The target was a bacterial OmpR/PhoB-type domain-containing protein, with this sequence: MGFVGADATLPLELTGPHRGLRIDQAARRVFIGGHELIPPLSVAQYRLLELLLDHEGEVVSRDAIVEAVWPEEAAMGVSEQAIDALVRRLRERISAVDPDHRYIVTVRGHGFRLENR

The starting binder was an antibody Fv, numbered sequentially along each chain: VH: QVQLVQSGAEVKETGESLNISCKVSGNSSTSGGISWVRQMPGNGLEWMGRIYLRNGITNYRPSFQGHVTISADKSTSTAYLQWRSLKASDTAMYYCARLPRGIVIRSGNNSGSDIWGQGTMVTVSS VL: EIVMTQSPLTLPVTPGAPASISCRSSQSLQGRFTKSSLDWYLQKPGQSPQLLIYLVSNRASGVPDRFSGSGSGTDFTLKISRVEAEDVGVYYCMQSGRRPDFGQGTRLEIK

The two are predicted to dock like this:
């Protein structure tokens, strides 16, 4: 008896070109350790992740997050708490798949940095 | 020191494809993104988009998305700007640049440096 | 997209005289959580652009102290205390956000 199809319990790829977080920007698909993230991120979570990857290894300010994630007309009303809650929700989605690596690092007083595998 | 070396001038006709390049040479330990900047004849600078060589992530000015493709080859540290079908309005000088880190780096250690390629003149005749 | 508006567009200056270039943004560059990200560039004739001023008022390495920047919010100024022949070129302000926007440029000329 053979198995055909995807198996979400397969080990994460921890080395090579498919390790860590990556996205397919054209398809808006997200992969962790070579496995596609299902269900998809919310629009806000995806935009945040895309911003962090666009500046991988660099500190991204809360101002940059507001600009990237919220429409211009809503930006003035976005609280610091809403920004931090969005980051927390994205962290939770990622850690549910790969709990052994801290991808999104808080840089106190400055913002957030993606440290990819 | 890091340098950005661009491919040579191009003279093309409308409808032709084109790929111009920007090679990062020297000590490439810095990880900033590579931007493409257009300067149409007699006009100012326009930021077109950026690619981060390490992960291939792109960010386009919306007016350029779909008109050009920005890509990279990580193994050669080279960024590319590509057209599938050139228009006469694509006639311009094209720069690649590593711009100062802006709002994403607010630690007080913001780099006060920039690196620009020498430019690639693209002339498209109809 | 932030519209960056420079004035004047052409600035003829007598050698040795001061010069001032204005840059106005369509929305505040003062972050709610960070400082303004406004840079100034010079493109000398036949050359690539080069950074003069970053984060409103910091001179890039090698830039003479006759260049200074100031401003906040939506209004920014580049000043040259005493214009020299080598200062000829086109000056651009740029907001250095996620998607940078340049001003349209100010051509400085010696008259």
């Amino acid at each position: 008896m053979g198995f055909v199809g995807a198996d979400a319990t397969l080990p994460l790829e921890l080395t090579g070109p498919h390790r860590g977080l990556r996205i397919d920007q054209a398809a808006r698909r997200v992969f962790i350790g070579g496995h596609e993230l299902i269900p998809p991120l919310s629009v806000a979570q995806y935009r945040l992740l895309e911003l962090l990857l666009d500046h991988e290894g660099e500190v991204v300010s809360r101002d940059a997050i507001v600009e990237a994630v919220w429409p211009e007309e809503a930006a003035m009303g976005v609280s610091e708490q809403a920004i931090d809650a969005l980051v927390r929700r994205l962290r939770e989605r990622i850690s549910a798949v790969d709990p052994d690596h801290r991808y999104i690092v808080t840089v106190r007083g400055h913002g957030f940095r993606l440290e990819n595998r | 020191q890091v340098q950005l070396v661009q491919s040579g001038a191009e003279v093309k006709e409308t409808g032709e494809s084109l790929n111009i390049s920007c090679k990062v040479s020297g000590n490439s330990s810095t990880s900033g993104g590579i931007s493409w900047v257009r300067q149409m004849p007699g006009n100012g600078l326009e930021w077109m988009g950026r690619i981060y060589l390490r992960n291939g992530i792109t960010n386009y000015r919306p007016s350029f998305q779909g008109h050009v493709t920005i890509s990279a080859d990580k193994s050669t540290s080279t960024a590319y700007l590509q057209w599938r079908s050139l228009k006469a309005s694509d006639t311009a000088m094209y720069y690649c640049a590593r711009l100062p880190r802006g709002i994403v780096i607010r630690s007080g250690n913001n780099s006060g440096s920039d690196i620009w390629g020498q430019g690639t003149m693209v002339t498209v005749s109809s | 997209e932030i519209v960056m508006t420079q004035s004047p567009l052409t600035l003829p200056v007598t050698p040795g005289a001061p010069a001032s270039i204005s840059c106005r943004s369509s929305q505040s560059l003062q972050g709610r959580f960070t400082k303004s990200s406004l840079d100034w560039y010079l493109q000398k004739p036949g050359q690539s652009p080069q950074l003069l001023i970053y984060l409103v008022s910091n001179r890039a390495s090698g830039v003479p102290d006759r260049f200074s920047g100031s401003g906040s919010g939506t209004d920014f100024t580049l000043k040259i205390s005493r214009v020299e022949a080598e200062d000829v070129g086109v000056y651009y302000c740029m907001q250095s956000g996620r998607r940078p926007d340049f001003g349209q440029g100010t051509r400085l000329e010696i008259k």

Nothing here was measured, and every structure and outcome came from a computational prediction.

The first trial combined heavy-chain I57W and T58G, and the predicted interface was less stable. In CDR-H2, I57 had rested against target I23, Q25, L53 and D54, while T58 had hydrogen-bonded to Q25. The variant had no reliable pose, so we could not tell whether the bulky tryptophan or the flexible glycine mattered more. The starting design remained the parent sequence.

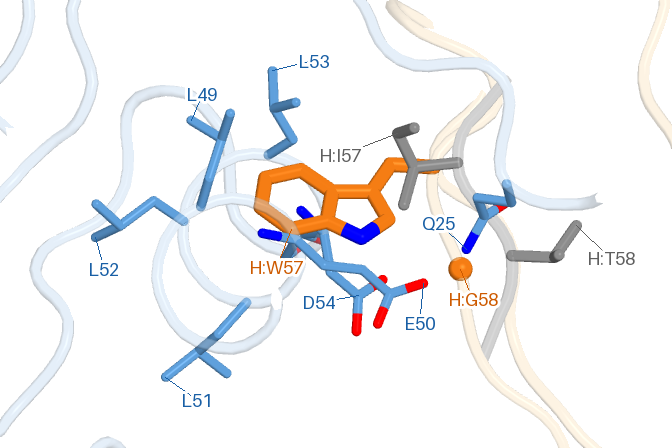
Heavy-chain I57W and T58G are laid onto the earlier pose near target Q25, L53 and D54, with old side chains gray, new ones orange and target residues blue. Here and below, any dashes link polar atoms that lie close in one sampled model; the discussion ignores those that don't recur across predictions.

In the second trial, heavy-chain I57H and V104I boosted predicted affinity. The histidine still lay against target I23, Q25 and D54, and it added a hydrogen bond to D54, which isoleucine's side chain could not make. In CDR-H3, V104 had only grazed the target, whereas the longer isoleucine reached H55 and V60. The pose also shifted, so either substitution could have helped. Both entered the parent sequence.

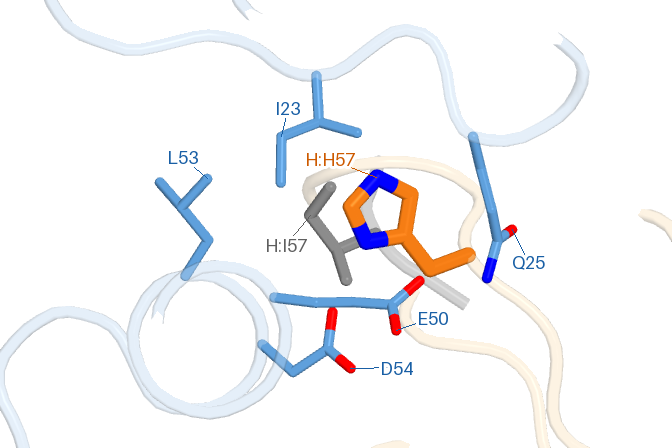
Heavy-chain I57H is shown with target I23, Q25, E50, L53 and D54.

With heavy-chain H57S and I105P, the third trial, the target was expected to be held more weakly. Serine, probably too short, kept none of the histidine's contacts. Proline gave up the isoleucine's packing on target S61 and H110, and as the pose moved, nearby heavy-chain I103 lost its backbone hydrogen bond to S61. Proline's rigidity may have disturbed the loop. Neither substitution was kept.

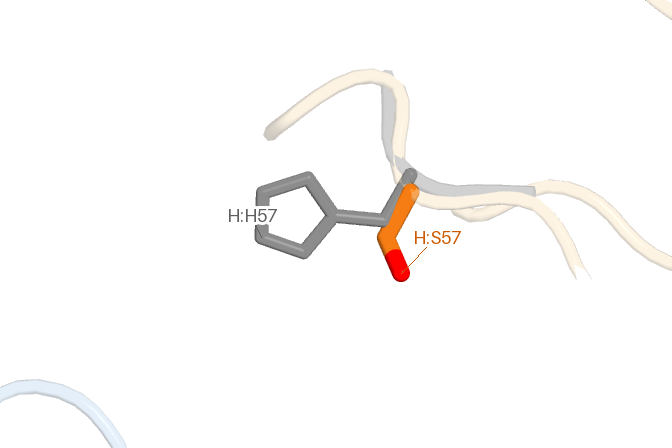
Heavy-chain H57S is shown with the old binder laid onto the new pose, and no target residue near enough to draw.

The fourth trial introduced heavy-chain I103Y and light-chain G97R, which raised predicted affinity greatly. Isoleucine had packed against target D63 and A64. Tyrosine extended that contact to E67 and added a hydrogen bond between its backbone and that of S61. Its broad ring plausibly covered more of the helix. The arginine, in CDR-L3, only brushed target E67, as glycine had, though its charge might have suited this acidic surface. The two were carried forward together.

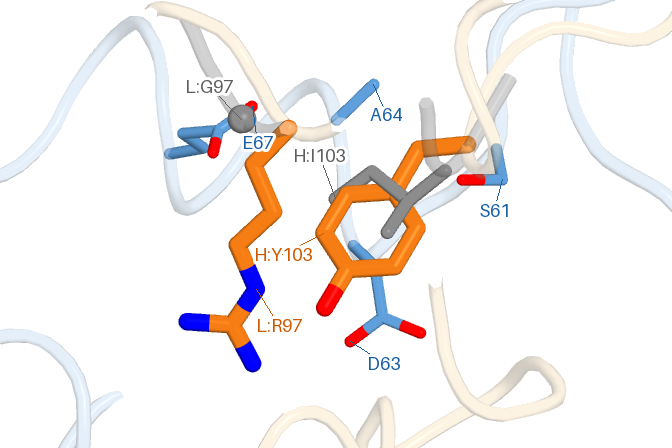
Heavy-chain I103Y and light-chain G97R are shown with target S61, D63, A64 and E67.

After heavy-chain I105R and light-chain R98K, in the fifth trial, the modelled interface was much less stable. Arginine at 105 kept the backbone bond to target V59 and gained a hydrogen bond to H110, but no longer packed on V59. Lysine at 98 lost the arginine's packing and backbone hydrogen bond with target E67. Preserving a positive charge there had not preserved the contacts, and the parent sequence stood.

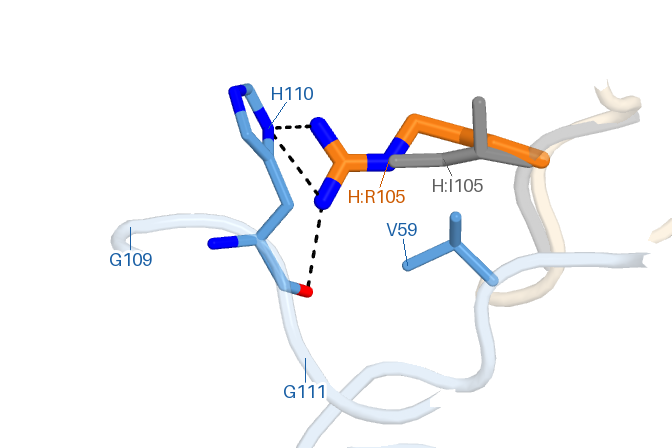
Heavy-chain I105R is shown with target V59, G109, H110 and G111.

The sixth trial took heavy-chain I105A with light-chain G31H and F33Y, and these severely compromised predicted affinity. Alanine retained the backbone bond to target V59 but touched S61 in place of H110. In CDR-L1, histidine leaned on target D63, which glycine had hardly reached. Tyrosine gained a hydrogen bond to target E80 but lost phenylalanine's contact with I83. Lost nonpolar packing may have outweighed these gains, although the contacts did not fully explain so large a drop. All three were discarded.

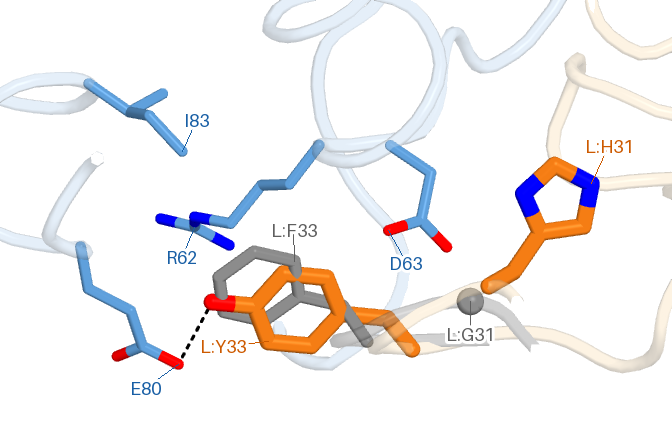
Light-chain F33Y and G31H are shown with target R62, D63, E80 and I83.

Were the seventh trial's heavy-chain R54D and I104E and light-chain G31K adopted, the target would be held far more weakly, by prediction. R54 had formed a salt bridge with target E56, and I104 had packed on target H55, E58 and V60. Neither acidic replacement found a lasting contact, and the pose shifted, although the lysine did reach target D63. Repulsion from the target's many carboxylates was a likely cause. The parent sequence was unchanged.

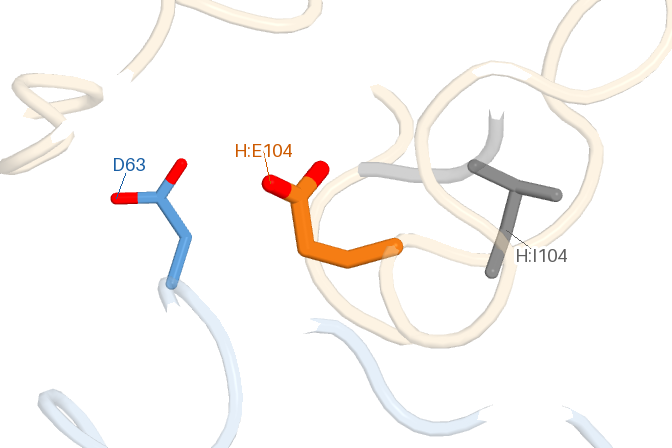
Heavy-chain I104E is shown near target D63, with the old binder laid onto the new pose.

Introducing heavy-chain Y103R and I104H with light-chain R97Y, in the eighth trial, lowered predicted affinity sharply. The two heavy-chain residues had covered target H55, E58, V60, D63, A64 and E67, while light-chain R97 had been marginal. No trustworthy pose emerged. Replacing two adjacent packing residues with more polar ones may have unseated CDR-H3, but that was only an inference. None was retained.

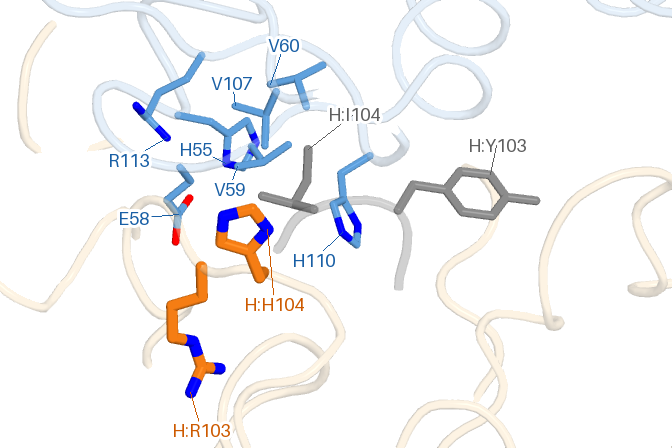
Heavy-chain Y103R and I104H are laid onto the earlier pose near target H55, E58, V59, V60 and H110.

In the ninth trial, heavy-chain Y103K and R106L left the computed interface far less stable. Lysine lost the tyrosine's bonds to target S61 and its packing along the helix, and merely skimmed E58 and V59. Leucine exchanged the arginine's salt bridge to target E58 for a backbone hydrogen bond to S61, in a shifted pose. Even beside acidic residues, a positive charge seemed a poor replacement for the ring. The parent sequence stayed as it was.

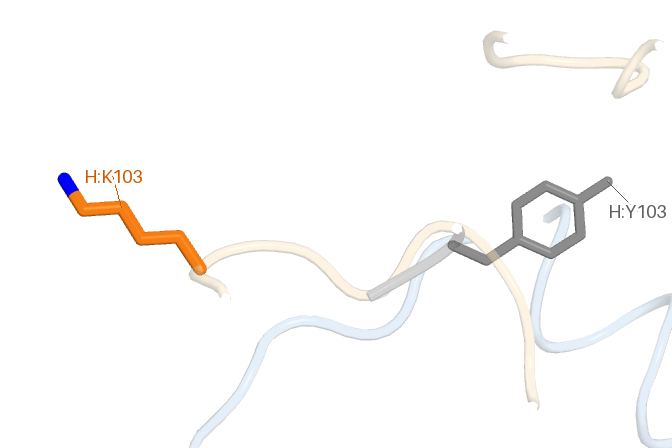
Heavy-chain Y103K is shown with the old binder laid onto the new pose, and no target residue within drawing range.

The tenth trial brought heavy-chain N55T and R106M together with light-chain G31L, boosting predicted affinity. Threonine kept asparagine's hydrogen bond to target D54 and also packed on I23, L53 and D54, as its methyl group might suggest. Methionine gave up the salt bridge to target E58, but lay across V59, S61 and H110 and bonded backbone to backbone with V59. Heavy-chain S31 and R101 now engaged E58. Leucine contacted target D63 and E67, where glycine had offered little. Each substitution added packing, so credit was shared, and all three joined the parent sequence.

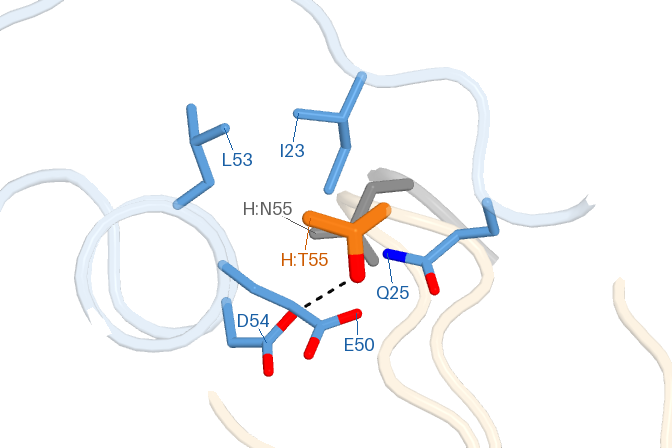
Heavy-chain N55T is shown with target I23, Q25, E50, L53 and D54.

With heavy-chain Y52F and light-chain R97L, the eleventh trial, the target was expected to be held about as tightly. Phenylalanine sat on target D54 just as tyrosine had, suggesting that the hydroxyl was dispensable. In the current parent sequence, light-chain R97 had formed salt bridges with target E67 and E72. Leucine kept only the packing on E67, so those bridges apparently were not essential. With no gain, neither substitution was adopted.

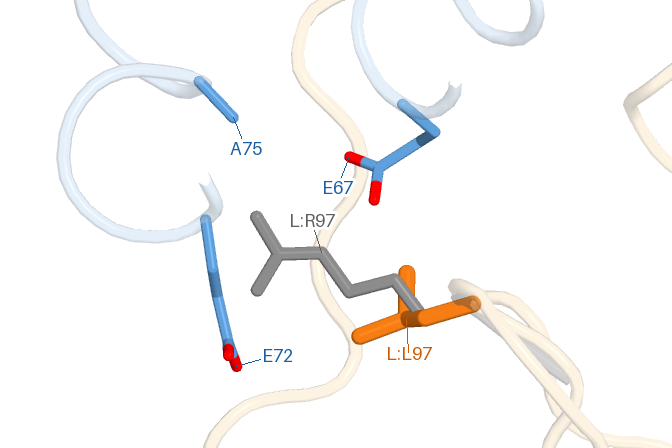
Light-chain R97L is shown with target E67, E72 and A75.

The twelfth trial introduced heavy-chain R101K and light-chain R98A, which greatly lowered predicted affinity. Lysine preserved the salt bridge to target E58 but lost the packing and hydrogen bond with H55. Light-chain R98 had bonded to the backbone of target E67 and W70, packed on E67 and E72, and formed a salt bridge with E67. Alanine was left with only a bond from its own backbone to E67. Arginine's ability to bond in several directions probably mattered, and both arginines stayed.

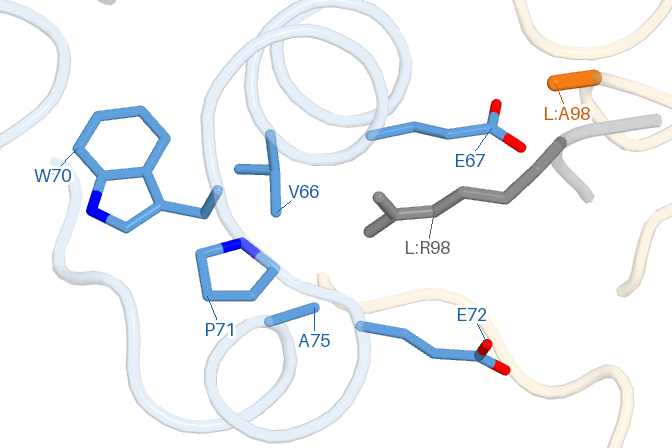
Light-chain R98A is shown with target E67, W70, P71 and E72.

After heavy-chain Y52I and light-chain Q27D and R97N, in the thirteenth trial, the predicted interface was much less stable. Isoleucine lost the ring's contact with target D54. Aspartate placed a negative charge where glutamine had grazed target E72, and made no lasting contact. Asparagine lost hold of target E67 and E72, and the pose shifted. Since leucine at 97 had been tolerated without salt bridges, their loss alone was an unlikely explanation. The parent sequence was kept.

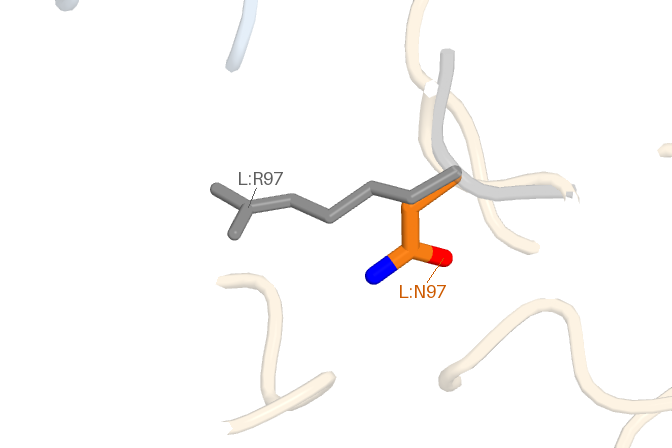
Light-chain R97N is shown with the old binder laid onto the new pose, and no target residue close enough to appear.

In the fourteenth trial, heavy-chain Y103S and light-chain F33Y badly compromised predicted affinity. Serine kept none of the tyrosine's contacts with target S61, D63, A64 and E67. The antibody took a different pose, with light-chain Y33 beside target I23, Q25, E50, L53 and D54, away from phenylalanine's site at R62, D63, E80 and I83. F33Y had stayed at that site in the sixth trial, so losing the heavy-chain ring may have prompted the move. Both were rejected.

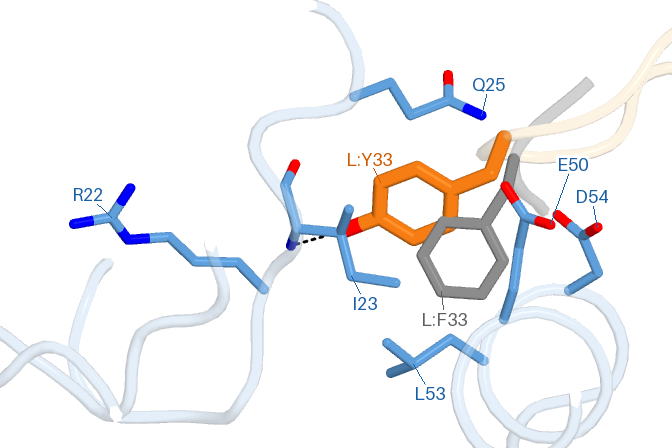
Light-chain F33Y is shown near target I23, Q25, E50, L53 and D54, with the old binder laid onto the new pose.

Had the fifteenth trial's heavy-chain I104L and I105T been adopted, the target would have been held about equally tightly in the prediction. Leucine kept the backbone bond with target S61 and the packing on A64, though it lost H55. Threonine, branched like isoleucine, still rested on target H55 and E58. Similar shapes seemed sufficient here, but the parent sequence retained its isoleucines.

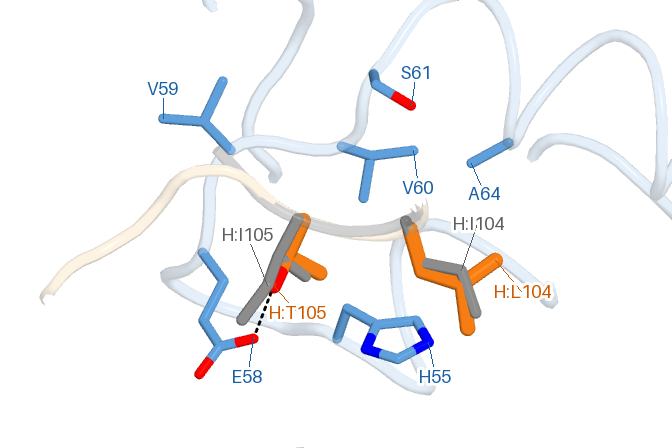
Heavy-chain I104L and I105T are shown with target H55, E58, S61 and A64.

Introducing heavy-chain H57K and S107Y, in the sixteenth trial, kept predicted affinity about level. Lysine traded histidine's contacts with target Q25 and D54 for a salt bridge to E50. Tyrosine reached target H110, where serine had only brushed E58. Gains and losses may have cancelled, and neither substitution was carried forward.

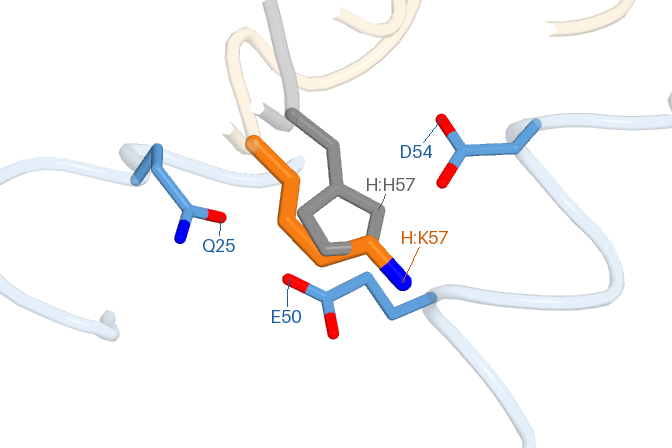
Heavy-chain H57K is shown with target Q25, E50 and D54.

The seventeenth trial paired heavy-chain G32L with light-chain F33N, and the modelled interface was less stable. In CDR-H1, leucine packed on target H55, which glycine had scarcely touched, but heavy-chain R101 lost its hydrogen bond to that histidine. Asparagine kept the backbone bond to target D63 while losing all of phenylalanine's packing, presumably for lack of a broad nonpolar face. The parent sequence again stood.

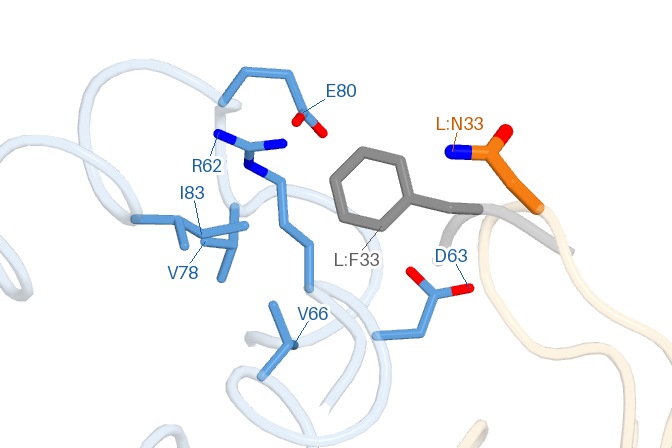
Light-chain F33N is shown with target R62, D63, E80 and I83.

The best design overall was therefore the one from the tenth trial, carrying heavy-chain N55T, I57H, I103Y, V104I and R106M with light-chain G31L and G97R. Its interface was modelled confidently, and it was predicted to bind far better than the starting design.

Its sequence was: VH: QVQLVQSGAEVKETGESLNISCKVSGNSSTSGGISWVRQMPGNGLEWMGRIYLRTGHTNYRPSFQGHVTISADKSTSTAYLQWRSLKASDTAMYYCARLPRGYIIMSGNNSGSDIWGQGTMVTVSS VL: EIVMTQSPLTLPVTPGAPASISCRSSQSLQLRFTKSSLDWYLQKPGQSPQLLIYLVSNRASGVPDRFSGSGSGTDFTLKISRVEAEDVGVYYCMQSRRRPDFGQGTRLEIK

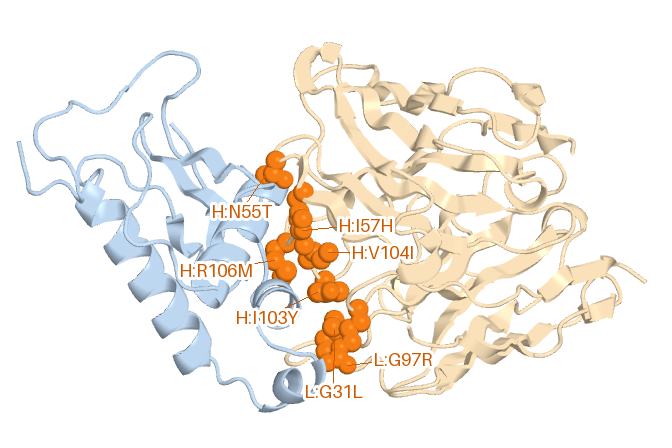
The whole final complex is shown with the target pale blue, the binder pale orange and the side chains that differ from the start as orange spheres.

So what did this target want? With the caution that substitutions always came in groups, the predictions favored close packing and backbone hydrogen bonds along its acidic surface. In CDR-H3, that meant tyrosine at 103 over target D63, A64 and E67, an aliphatic residue at 104, isoleucine or threonine at 105, and methionine at 106 beside target V59 and H110. Around target D54, they favored an aromatic ring at heavy-chain 52, threonine at 55 and histidine at 57, where lysine was tolerated.

On the light chain, the predictions favored leucine at 31 and phenylalanine at 33, with the CDR-L1 backbone bonded to target D63. Arginines suited heavy-chain 54 and 101 and light-chain 98, facing target E56, E58 and E67 respectively, while light-chain 97 accepted arginine or leucine. They disfavored designs that added acidic residues, replaced the ring at heavy-chain 103 or light-chain 33, or swapped lysine for arginine at heavy-chain 101 or light-chain 98.